A binder for this bacterial four-helix bundle copper-binding protein has to settle on a patch of mixed character. Much of the surface is acidic, so it invites positive charge. Beside the acids lie methionines, which offer greasy contact, and histidines and a glutamine, which can hydrogen-bond. A glycine leaves one stretch with no side chain to grip. The binder therefore has to satisfy charge, grease and polarity within a small area. Everything said here about structure, contacts and binding was computed; no laboratory measurement stands behind any of it.

The target chain reads: MHTVTAMINAHPNTTDGLDVAKLAECIAACFECAATCTSCADACLAEDMVAELRDCIRTDLDCADICATTGMVLSRRTGSDLTTVKAQLEACRVACAECASECEQHAGMHEHCKVCAEACRRCEKACEELLAVIGN

The starting minibinder, 85 residues long, reads: VDVRELMALLGEILKREEITDVEGYYKIERKLKEMVRRGDDDEGLEERAFNEIKELLREMFEKDGRYDEEKVDEIVEELRRKYNQ

Folding the sequences together gives this model.
Amino acid sequence: MHTVTAMINAHPNTTDGLDVAKLAECIAACFECAATCTSCADACLAEDMVAELRDCIRTDLDCADICATTGMVLSRRTGSDLTTVKAQLEACRVACAECASECEQHAGMHEHCKVCAEACRRCEKACEELLAVIGN
Amino acid sequence: VDVRELMALLGEILKREEITDVEGYYKIERKLKEMVRRGDDDEGLEERAFNEIKELLREMFEKDGRYDEEKVDEIVEELRRKYNQ
């Protein structure tokens, strides 16, 4: 969080009209979610009941890719148009919600799914809150 | 009937009760998914789902050497309450 905020504030583009706290939280949540979903998918592959975790693995992998991309796009402030950013953010919100729901189904049986679901819910909330203020 | 939600709630309860039969847990999921896929009568499906969960929990307890019908009933009632909130 603090390094993300420091980079936003150090950027030559002004922070006037920018919700720095919501942007920084969303960037941080996206990268944490990407790492967590990557690890959770791999942990699912190691479980004896892996056949029951196929949907969780696939959803983790999709969410990891989308969140990593979202974090990178949100870190860039030199664009002139928010249309693509908003579309990516919506996709990330949906992917995080779906991943959280799938991981929550398994959270009672697998601690790594519980941790992943929590990271996905944090990221879903961060995307939702940033969307509410972006371009205002 | 929302199988994802039922299983998420059940998993939380089983973890709290320190019930670790992962194979039994996913057997319940498979049965619920089968019932939803076959259920062309939406009326009463939810009640049949809770009855099936109860029977499968009883089987799980018996396999583990537990004969605690009161605990099975408590789990099912808590699950029903949380699902319908």

On the target, the acids were E52, D55, E98, E102 and E104, with M49, Q105, H106, G108, M109 and H110 around them. The binder met them with its first two helices. R4, M7, A8, L14 and K15 reached over from helix 1, and V22, Y25, Y26, E29 and R30 from helix 2. This design served as the first template.

The first mutant carried three substitutions: M7 to R, G11 to A and R30 to H. In the template, M7 lay against the target's Q105, G11 made only slight contact with G108 and M109, and R30 formed a salt bridge with E52. Scored together, the three were predicted to be strongly detrimental, and the template stayed as it was. The modelling gave no trustworthy placement for the mutant, so there were no new contacts to read. Histidine carries less positive charge than arginine, which may have weakened the pairing with E52, but the three changes cannot be separated.

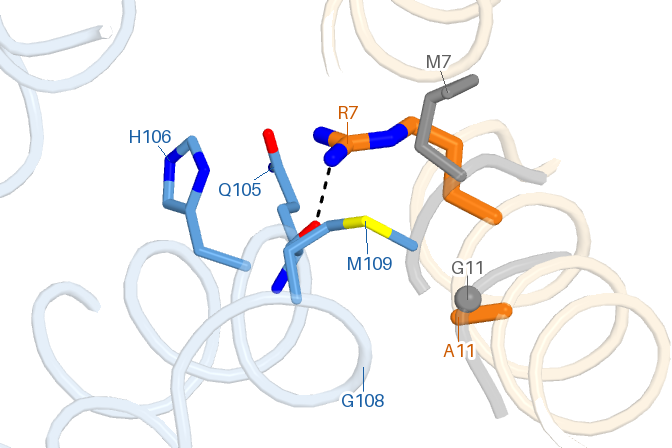
M7R and G11A near the target's Q105, H106, G108 and M109, with the old side chains in gray, the new ones in orange and the target in blue. The close-ups each come from a single predicted structure, whose polar contacts are dashed; the text counts only contacts that most of the models share.

The next substitution was V to K at position 22, on helix 2, where the valine packed against the target's M49 and M109. The mutant probably binds more strongly, by the prediction, and it became the new template. K22 kept both methionines and added H110, while the neighboring E23 came to rest on M49. A likely reason is that lysine's longer chain covers more of this surface.

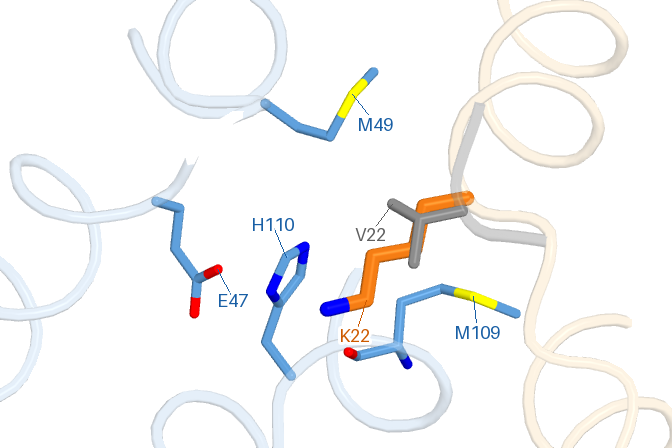
V22K beside the target's E47, M49, M109 and H110.

K to V at position 15 came next, on helix 1. K15 packed on the target's G108 and formed a salt bridge with E111, though it also sat near the like charge of K114. Predicted verdict: a loss, and the template with K22 was kept. V15 still touched G108 but had no charge to offer E111. Since the nearby repulsion went too, the contacts alone do not settle why the mutant did worse.

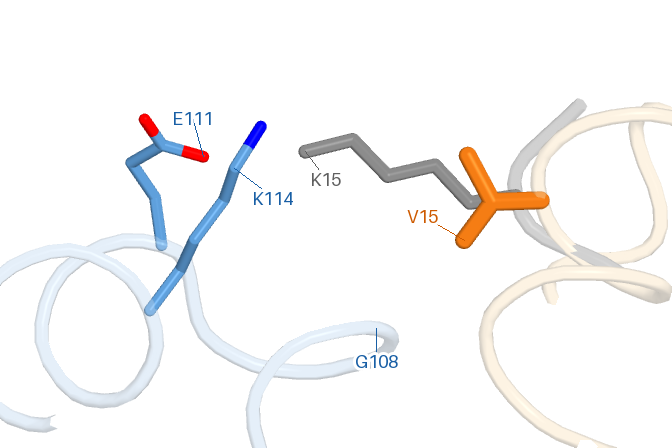
K15V beside the target's G108, E111 and K114.

At position 25, on helix 2, Y was changed to F. Y25 packed on the target's M109, and its side chain hydrogen-bonded to the backbone of Q105. With F25 present, the binder's hold on the target was expected to stay about the same, and the template did not change. The hydrogen bond was gone and the packing on M109 remained, which suggests that the aromatic ring matters more here than the hydroxyl.

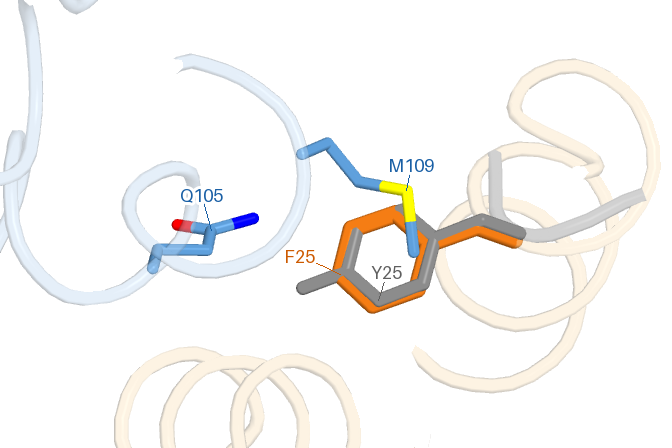
Y25F beside the target's Q105 and M109.

The same tyrosine was then changed to V, putting the same two contacts at stake, the packing on M109 and the hydrogen bond to Q105. This mutant was predicted to bind the target far less avidly than the template, which was retained. No reliable pose emerged. Valine is much smaller than tyrosine and has no ring, so it probably left M109 poorly covered.

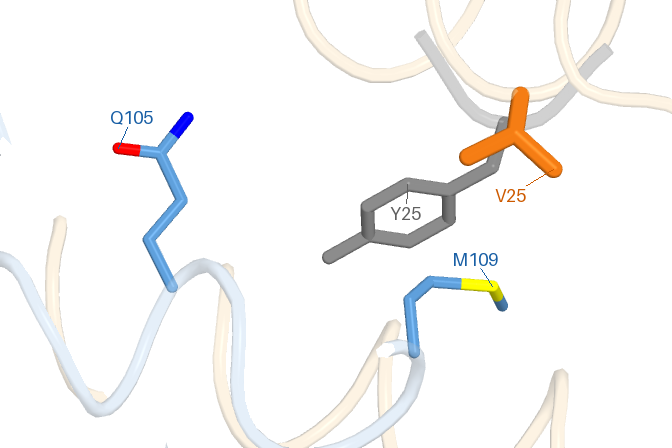
Y25V laid onto the earlier design's pose, with the target's Q105 and M109.

Attention returned to position 22 with a substitution of K to Y. K22 lay against the target's M49, M109 and H110. In the prediction, the mutant underperformed the template by a wide margin, and K22 stayed. The model could not place the complex with confidence. A bulky, rigid ring may fit poorly where a slender, flexible chain had lain.

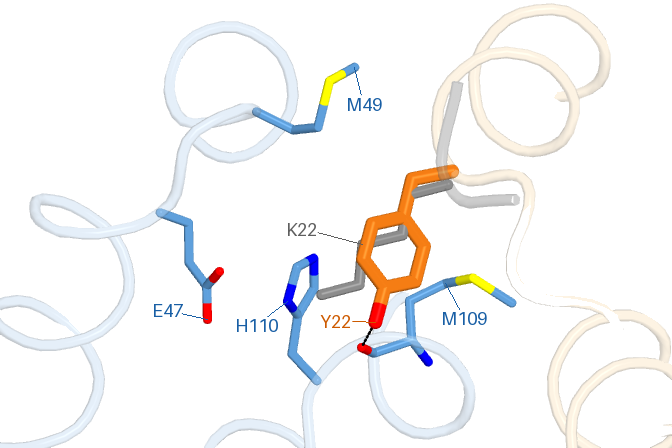
K22Y beside the target's E47, M49, M109 and H110.

Y to Q at position 26 tested the busiest residue on helix 2. Y26 packed on the target's M49, E52 and H106 and hydrogen-bonded to both H106 and H110. The mutant scored as severely detrimental, again a prediction, and the template stood. No dependable pose was left to inspect. Glutamine can hydrogen-bond but has no aromatic ring, so polarity alone was probably not enough.

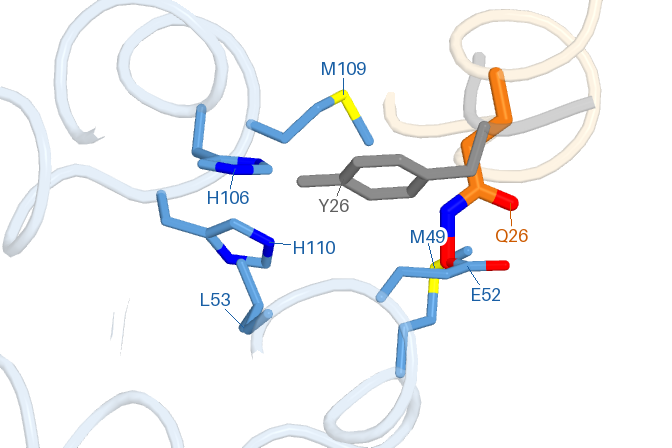
Y26Q beside the target's M49, E52, L53, H106, M109 and H110.

On helix 1, A was changed to I at position 8, where the alanine rested against the target's E104. The mutant probably binds as strongly as the template, by the prediction, and was not carried forward. I8 kept E104 and also reached Q105. The added bulk evidently fitted, but greasy contact with a polar glutamine and an acid may be worth little.

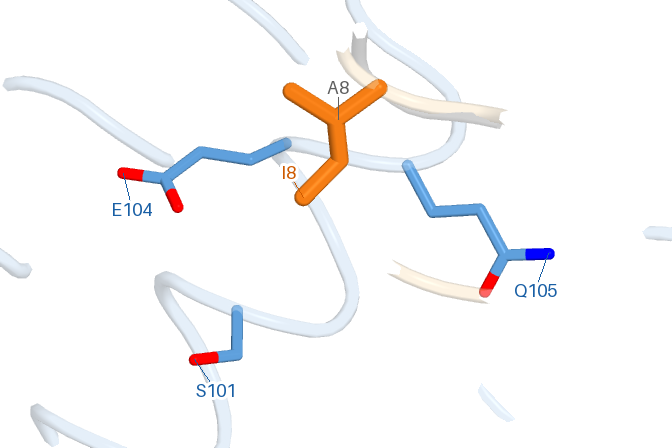
A8I beside the target's S101, E104 and Q105.

Position 26 was tried again, this time with Y to I. At stake were the same packing on M49, E52 and H106 and the hydrogen bonds to H106 and H110. Predicted verdict: a large loss, with the template unchanged. The modelled complex lost its well-defined arrangement. Isoleucine is greasy but cannot hydrogen-bond through its side chain, and it lacks the ring, so it probably could not replace what tyrosine did.

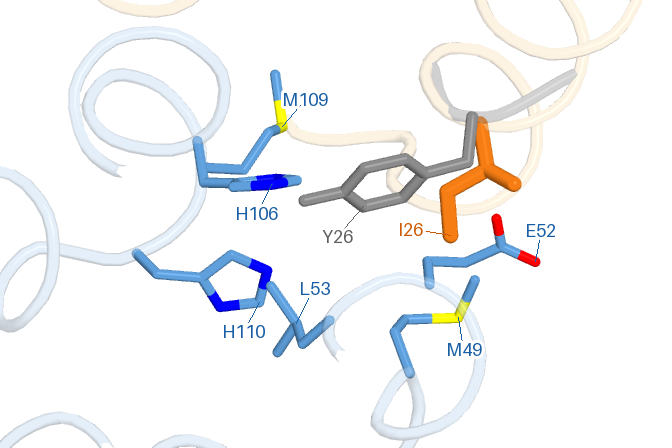
Y26I laid onto the earlier design's pose, with the target's M49, E52, L53, H106, M109 and H110.

K to A at position 15 removed most of the side chain that packed on G108, paired with E111 and sat near K114. With A15 in place, the binder's hold was predicted to stay level, and the template kept its lysine. A15 still touched G108, although R4 no longer packed on the target's S101. Losing an attraction and a repulsion together may have roughly cancelled out.

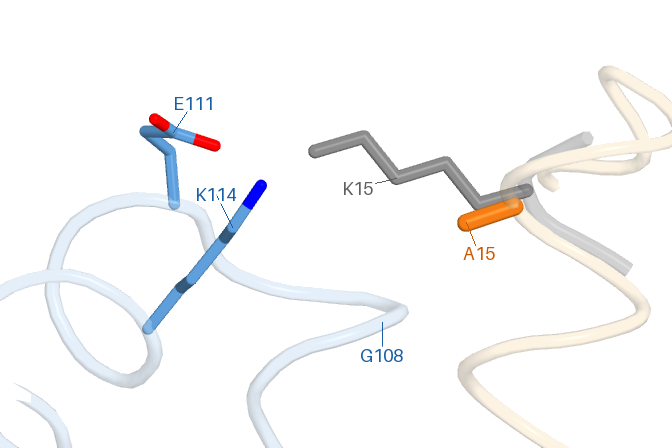
K15A beside the target's G108, E111 and K114.

The substitution E to D at position 29, on helix 2, kept the charge and shortened the chain. E29 hydrogen-bonded to the target's Q105 while sitting near the like charge of E52. This mutant was considered likely to bind about as well as the template, which was kept. D29 had the same two relationships, good and bad, in keeping with the unchanged charge.

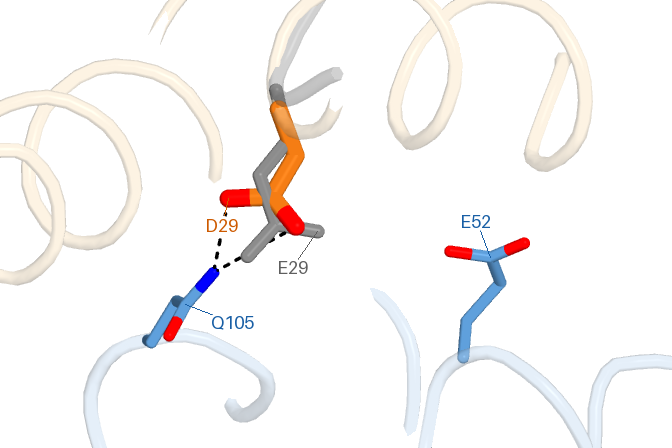
E29D beside the target's E52 and Q105.

E to R at position 62 fell on helix 3, where the glutamate had no steady contact with the target. In the prediction, the mutant matched the template, and it was not adopted. R62 made no steady contact either. The only shift was that K15 no longer sat close to K114. A residue this far from the interface would be expected to have little influence.

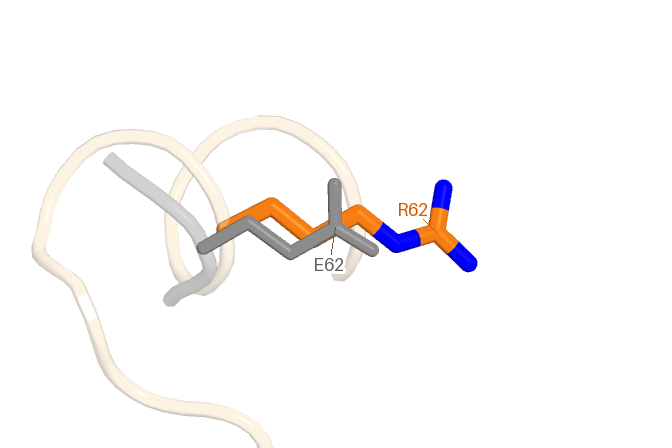
E62R on helix 3, with no target residue close enough to be drawn.

R to I at position 4 altered the start of helix 1. R4 formed salt bridges with the target's E98 and E102 and packed on S101 and E102. The mutant scored as detrimental in the prediction, and the template kept its arginine. I4 packed only on Q105. With no positive charge, it could not pair with the two acids, which is the likely cause.

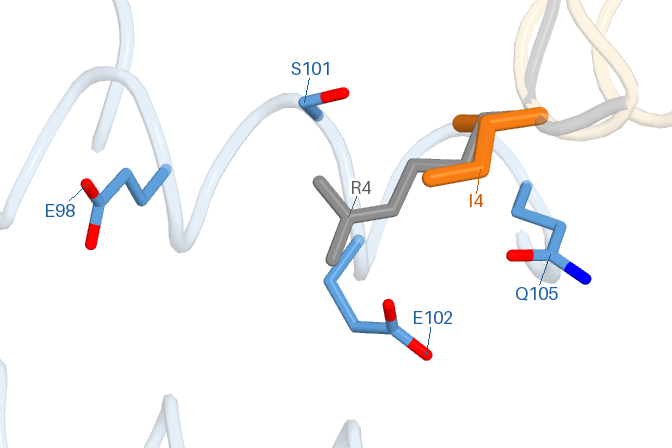
R4I beside the target's E98, S101, E102 and Q105.

Position 22 was next changed from K to Q, again where the template touched M49, M109 and H110. The mutant probably binds as strongly as the template, so the prediction brought no change. Q22 kept both methionines, lost H110 and hydrogen-bonded through its side chain to the backbone of M109. That new bond may have made up for the lost contact, and it hints that the charge on lysine is not essential.

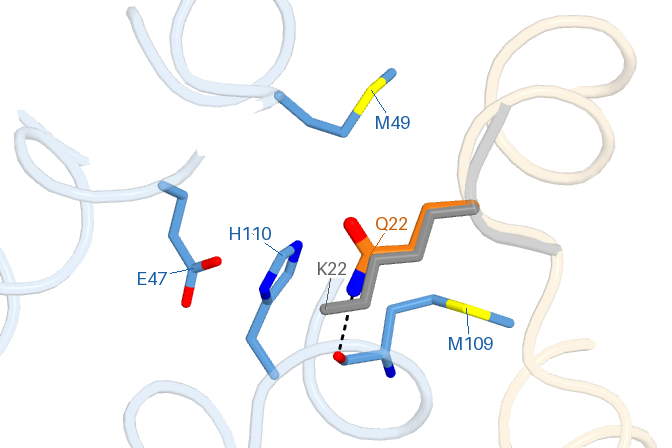
K22Q beside the target's E47, M49, M109 and H110.

R to F at position 4 again put the salt bridges to E98 and E102 at risk, along with the packing on S101 and E102. Predicted verdict: a loss, and the template was retained. F4 packed on Q105 alone. A large aromatic side chain brought grease but no charge to a spot lined with acids.

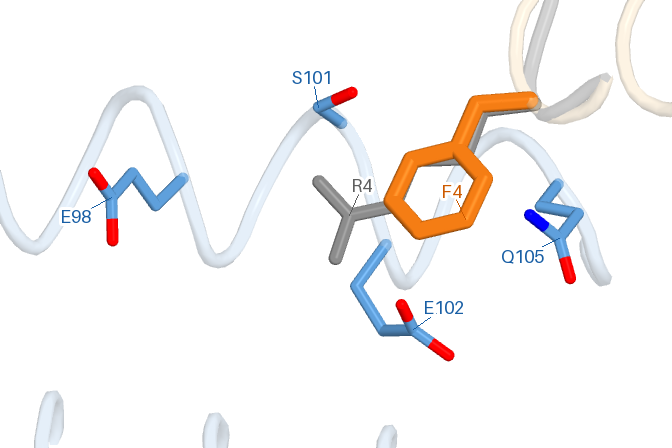
R4F beside the target's E98, S101, E102 and Q105.

R to Y at the same position offered a ring with a hydroxyl in place of the arginine that bridged E98 and E102. With Y4 present, the binder's hold was predicted to loosen, and R4 stayed in the template. The new residue packed only on Q105. A polar group without positive charge seems a poor substitute beside two glutamates.

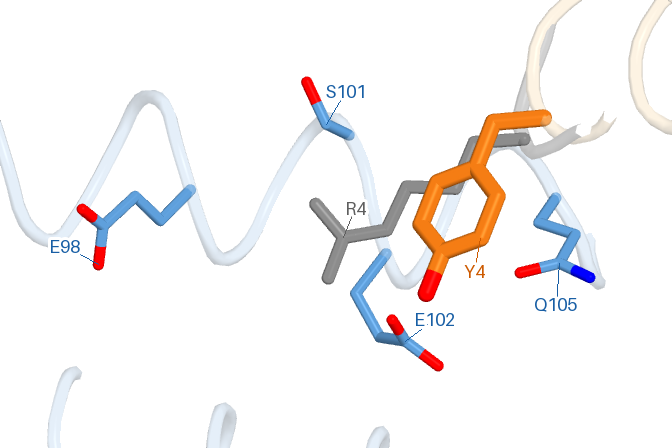
R4Y beside the target's E98, S101, E102 and Q105.

E to R at position 29 reversed the charge of the residue that hydrogen-bonded to Q105 and sat near E52. This mutant was judged likely to bind the target more avidly than the template, and it became the new template, now carrying K22 and R29. R29 kept the bond to Q105 and formed a salt bridge with E102, while R30 also came to pack on E52. Exchanging repulsion for attraction among the target's acids is the probable reason.

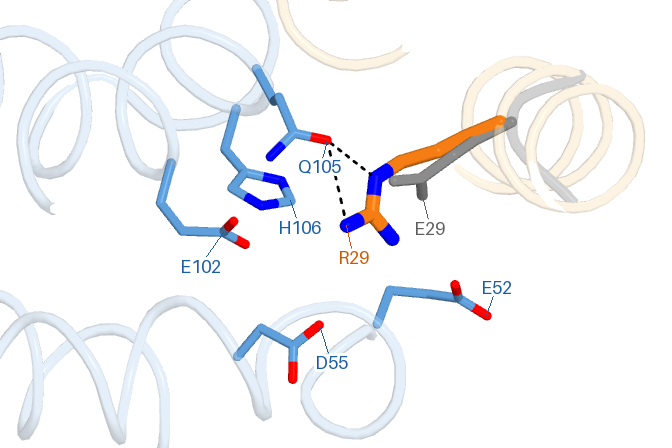
E29R beside the target's E52, D55, E102, Q105 and H106.

A triple mutant changed helix 2 at three places: K22 to M, Y25 to L and Y26 to K. In the new template, K22 lay against M109 and H110, Y25 packed on M109 and hydrogen-bonded to the Q105 backbone, and Y26 held M49, E52, H106 and H110. The prediction had this mutant underperforming the template by a wide margin, so nothing was carried forward. No credible pose resulted. Losing both aromatic rings may well have hurt, but the three effects cannot be told apart.

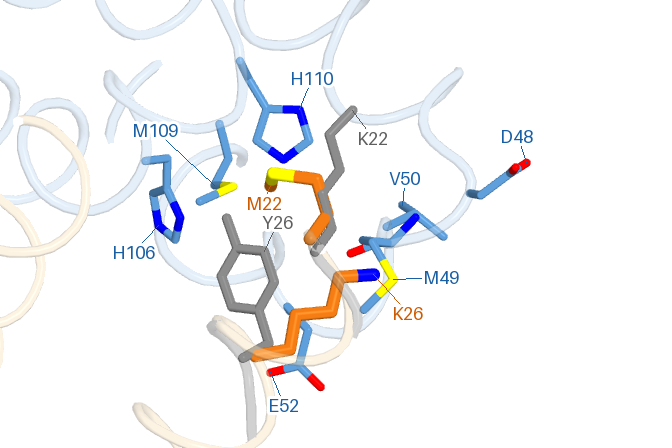
Y26K and K22M laid onto the earlier design's pose, with the target's D48, M49, V50, E52, H106, M109 and H110.

Another triple mutant combined K15 to N, Y25 to F and E55 to R. K15 packed on G108, bridged E111 and sat near K114; Y25 packed on M109 and bonded to the Q105 backbone; E55, on helix 3, had no steady contact. Scored together, they were predicted to be beneficial, and all three entered the template. N15 kept G108 and hydrogen-bonded to its backbone through the side chain, F25 kept M109, and R55 still touched nothing steadily. The new bond at G108 may have helped, but no mutant isolated it. Y25 to F alone had been neutral in an earlier template.

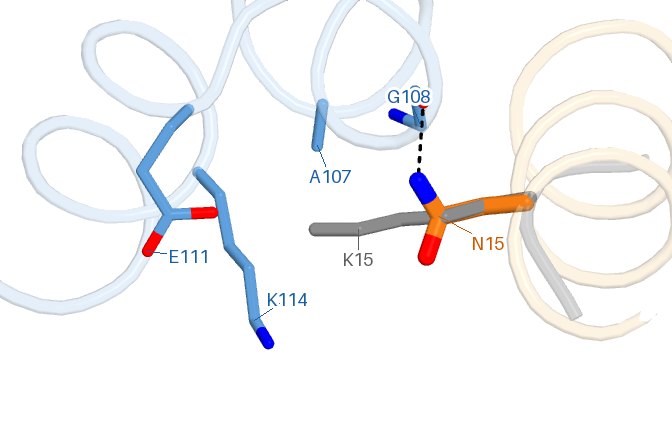
K15N beside the target's A107, G108, E111 and K114.

That mutant was the best design overall, predicted to bind far better than the starting one. It differs from the start by K15N, V22K, Y25F, E29R and E55R: VDVRELMALLGEILNREEITDKEGFYKIRRKLKEMVRRGDDDEGLEERAFNEIKRLLREMFEKDGRYDEEKVDEIVEELRRKYNQ

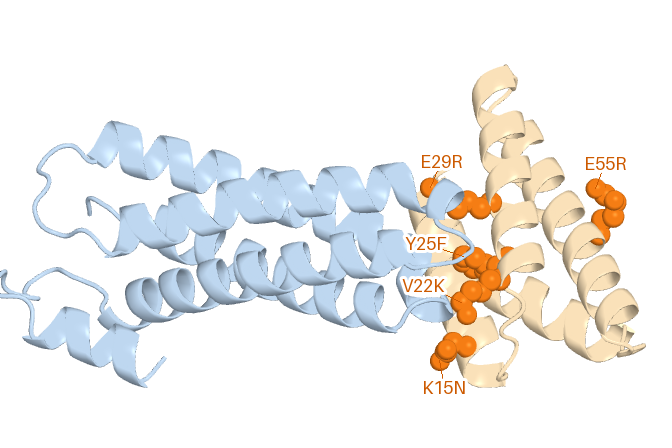
The whole final complex, with the target in pale blue, the binder in pale orange and the side chains that differ from the start as orange spheres.

What this target wants, as far as the predictions go, is positive charge set around a greasy, aromatic center. At position 4, they favor arginine facing E98 and E102, since greasy and aromatic replacements all did worse, even with a hydroxyl. At position 29, arginine was favored over either acid, in keeping with E52 and E102 close by. R30 also pairs with E52, but its replacement was tested only alongside two other changes, so its own worth is less certain.

Position 26 appears to need tyrosine, which combines a ring with hydrogen bonds to H106 and H110; neither glutamine nor isoleucine sufficed. Position 25 calls for an aromatic ring over M109, with or without the hydroxyl, and valine is best avoided. At position 22, a long, flexible, polar chain was favored: lysine improved on valine, glutamine equaled lysine, and tyrosine did badly.

Position 15, against G108, tolerated alanine but not valine. Asparagine there looks promising, though it was seen only in company. Position 8 accepted extra bulk without gain. The predictions advise against placing acids near the target's own acids, giving up charge at position 4, or trading away the rings at positions 25 and 26.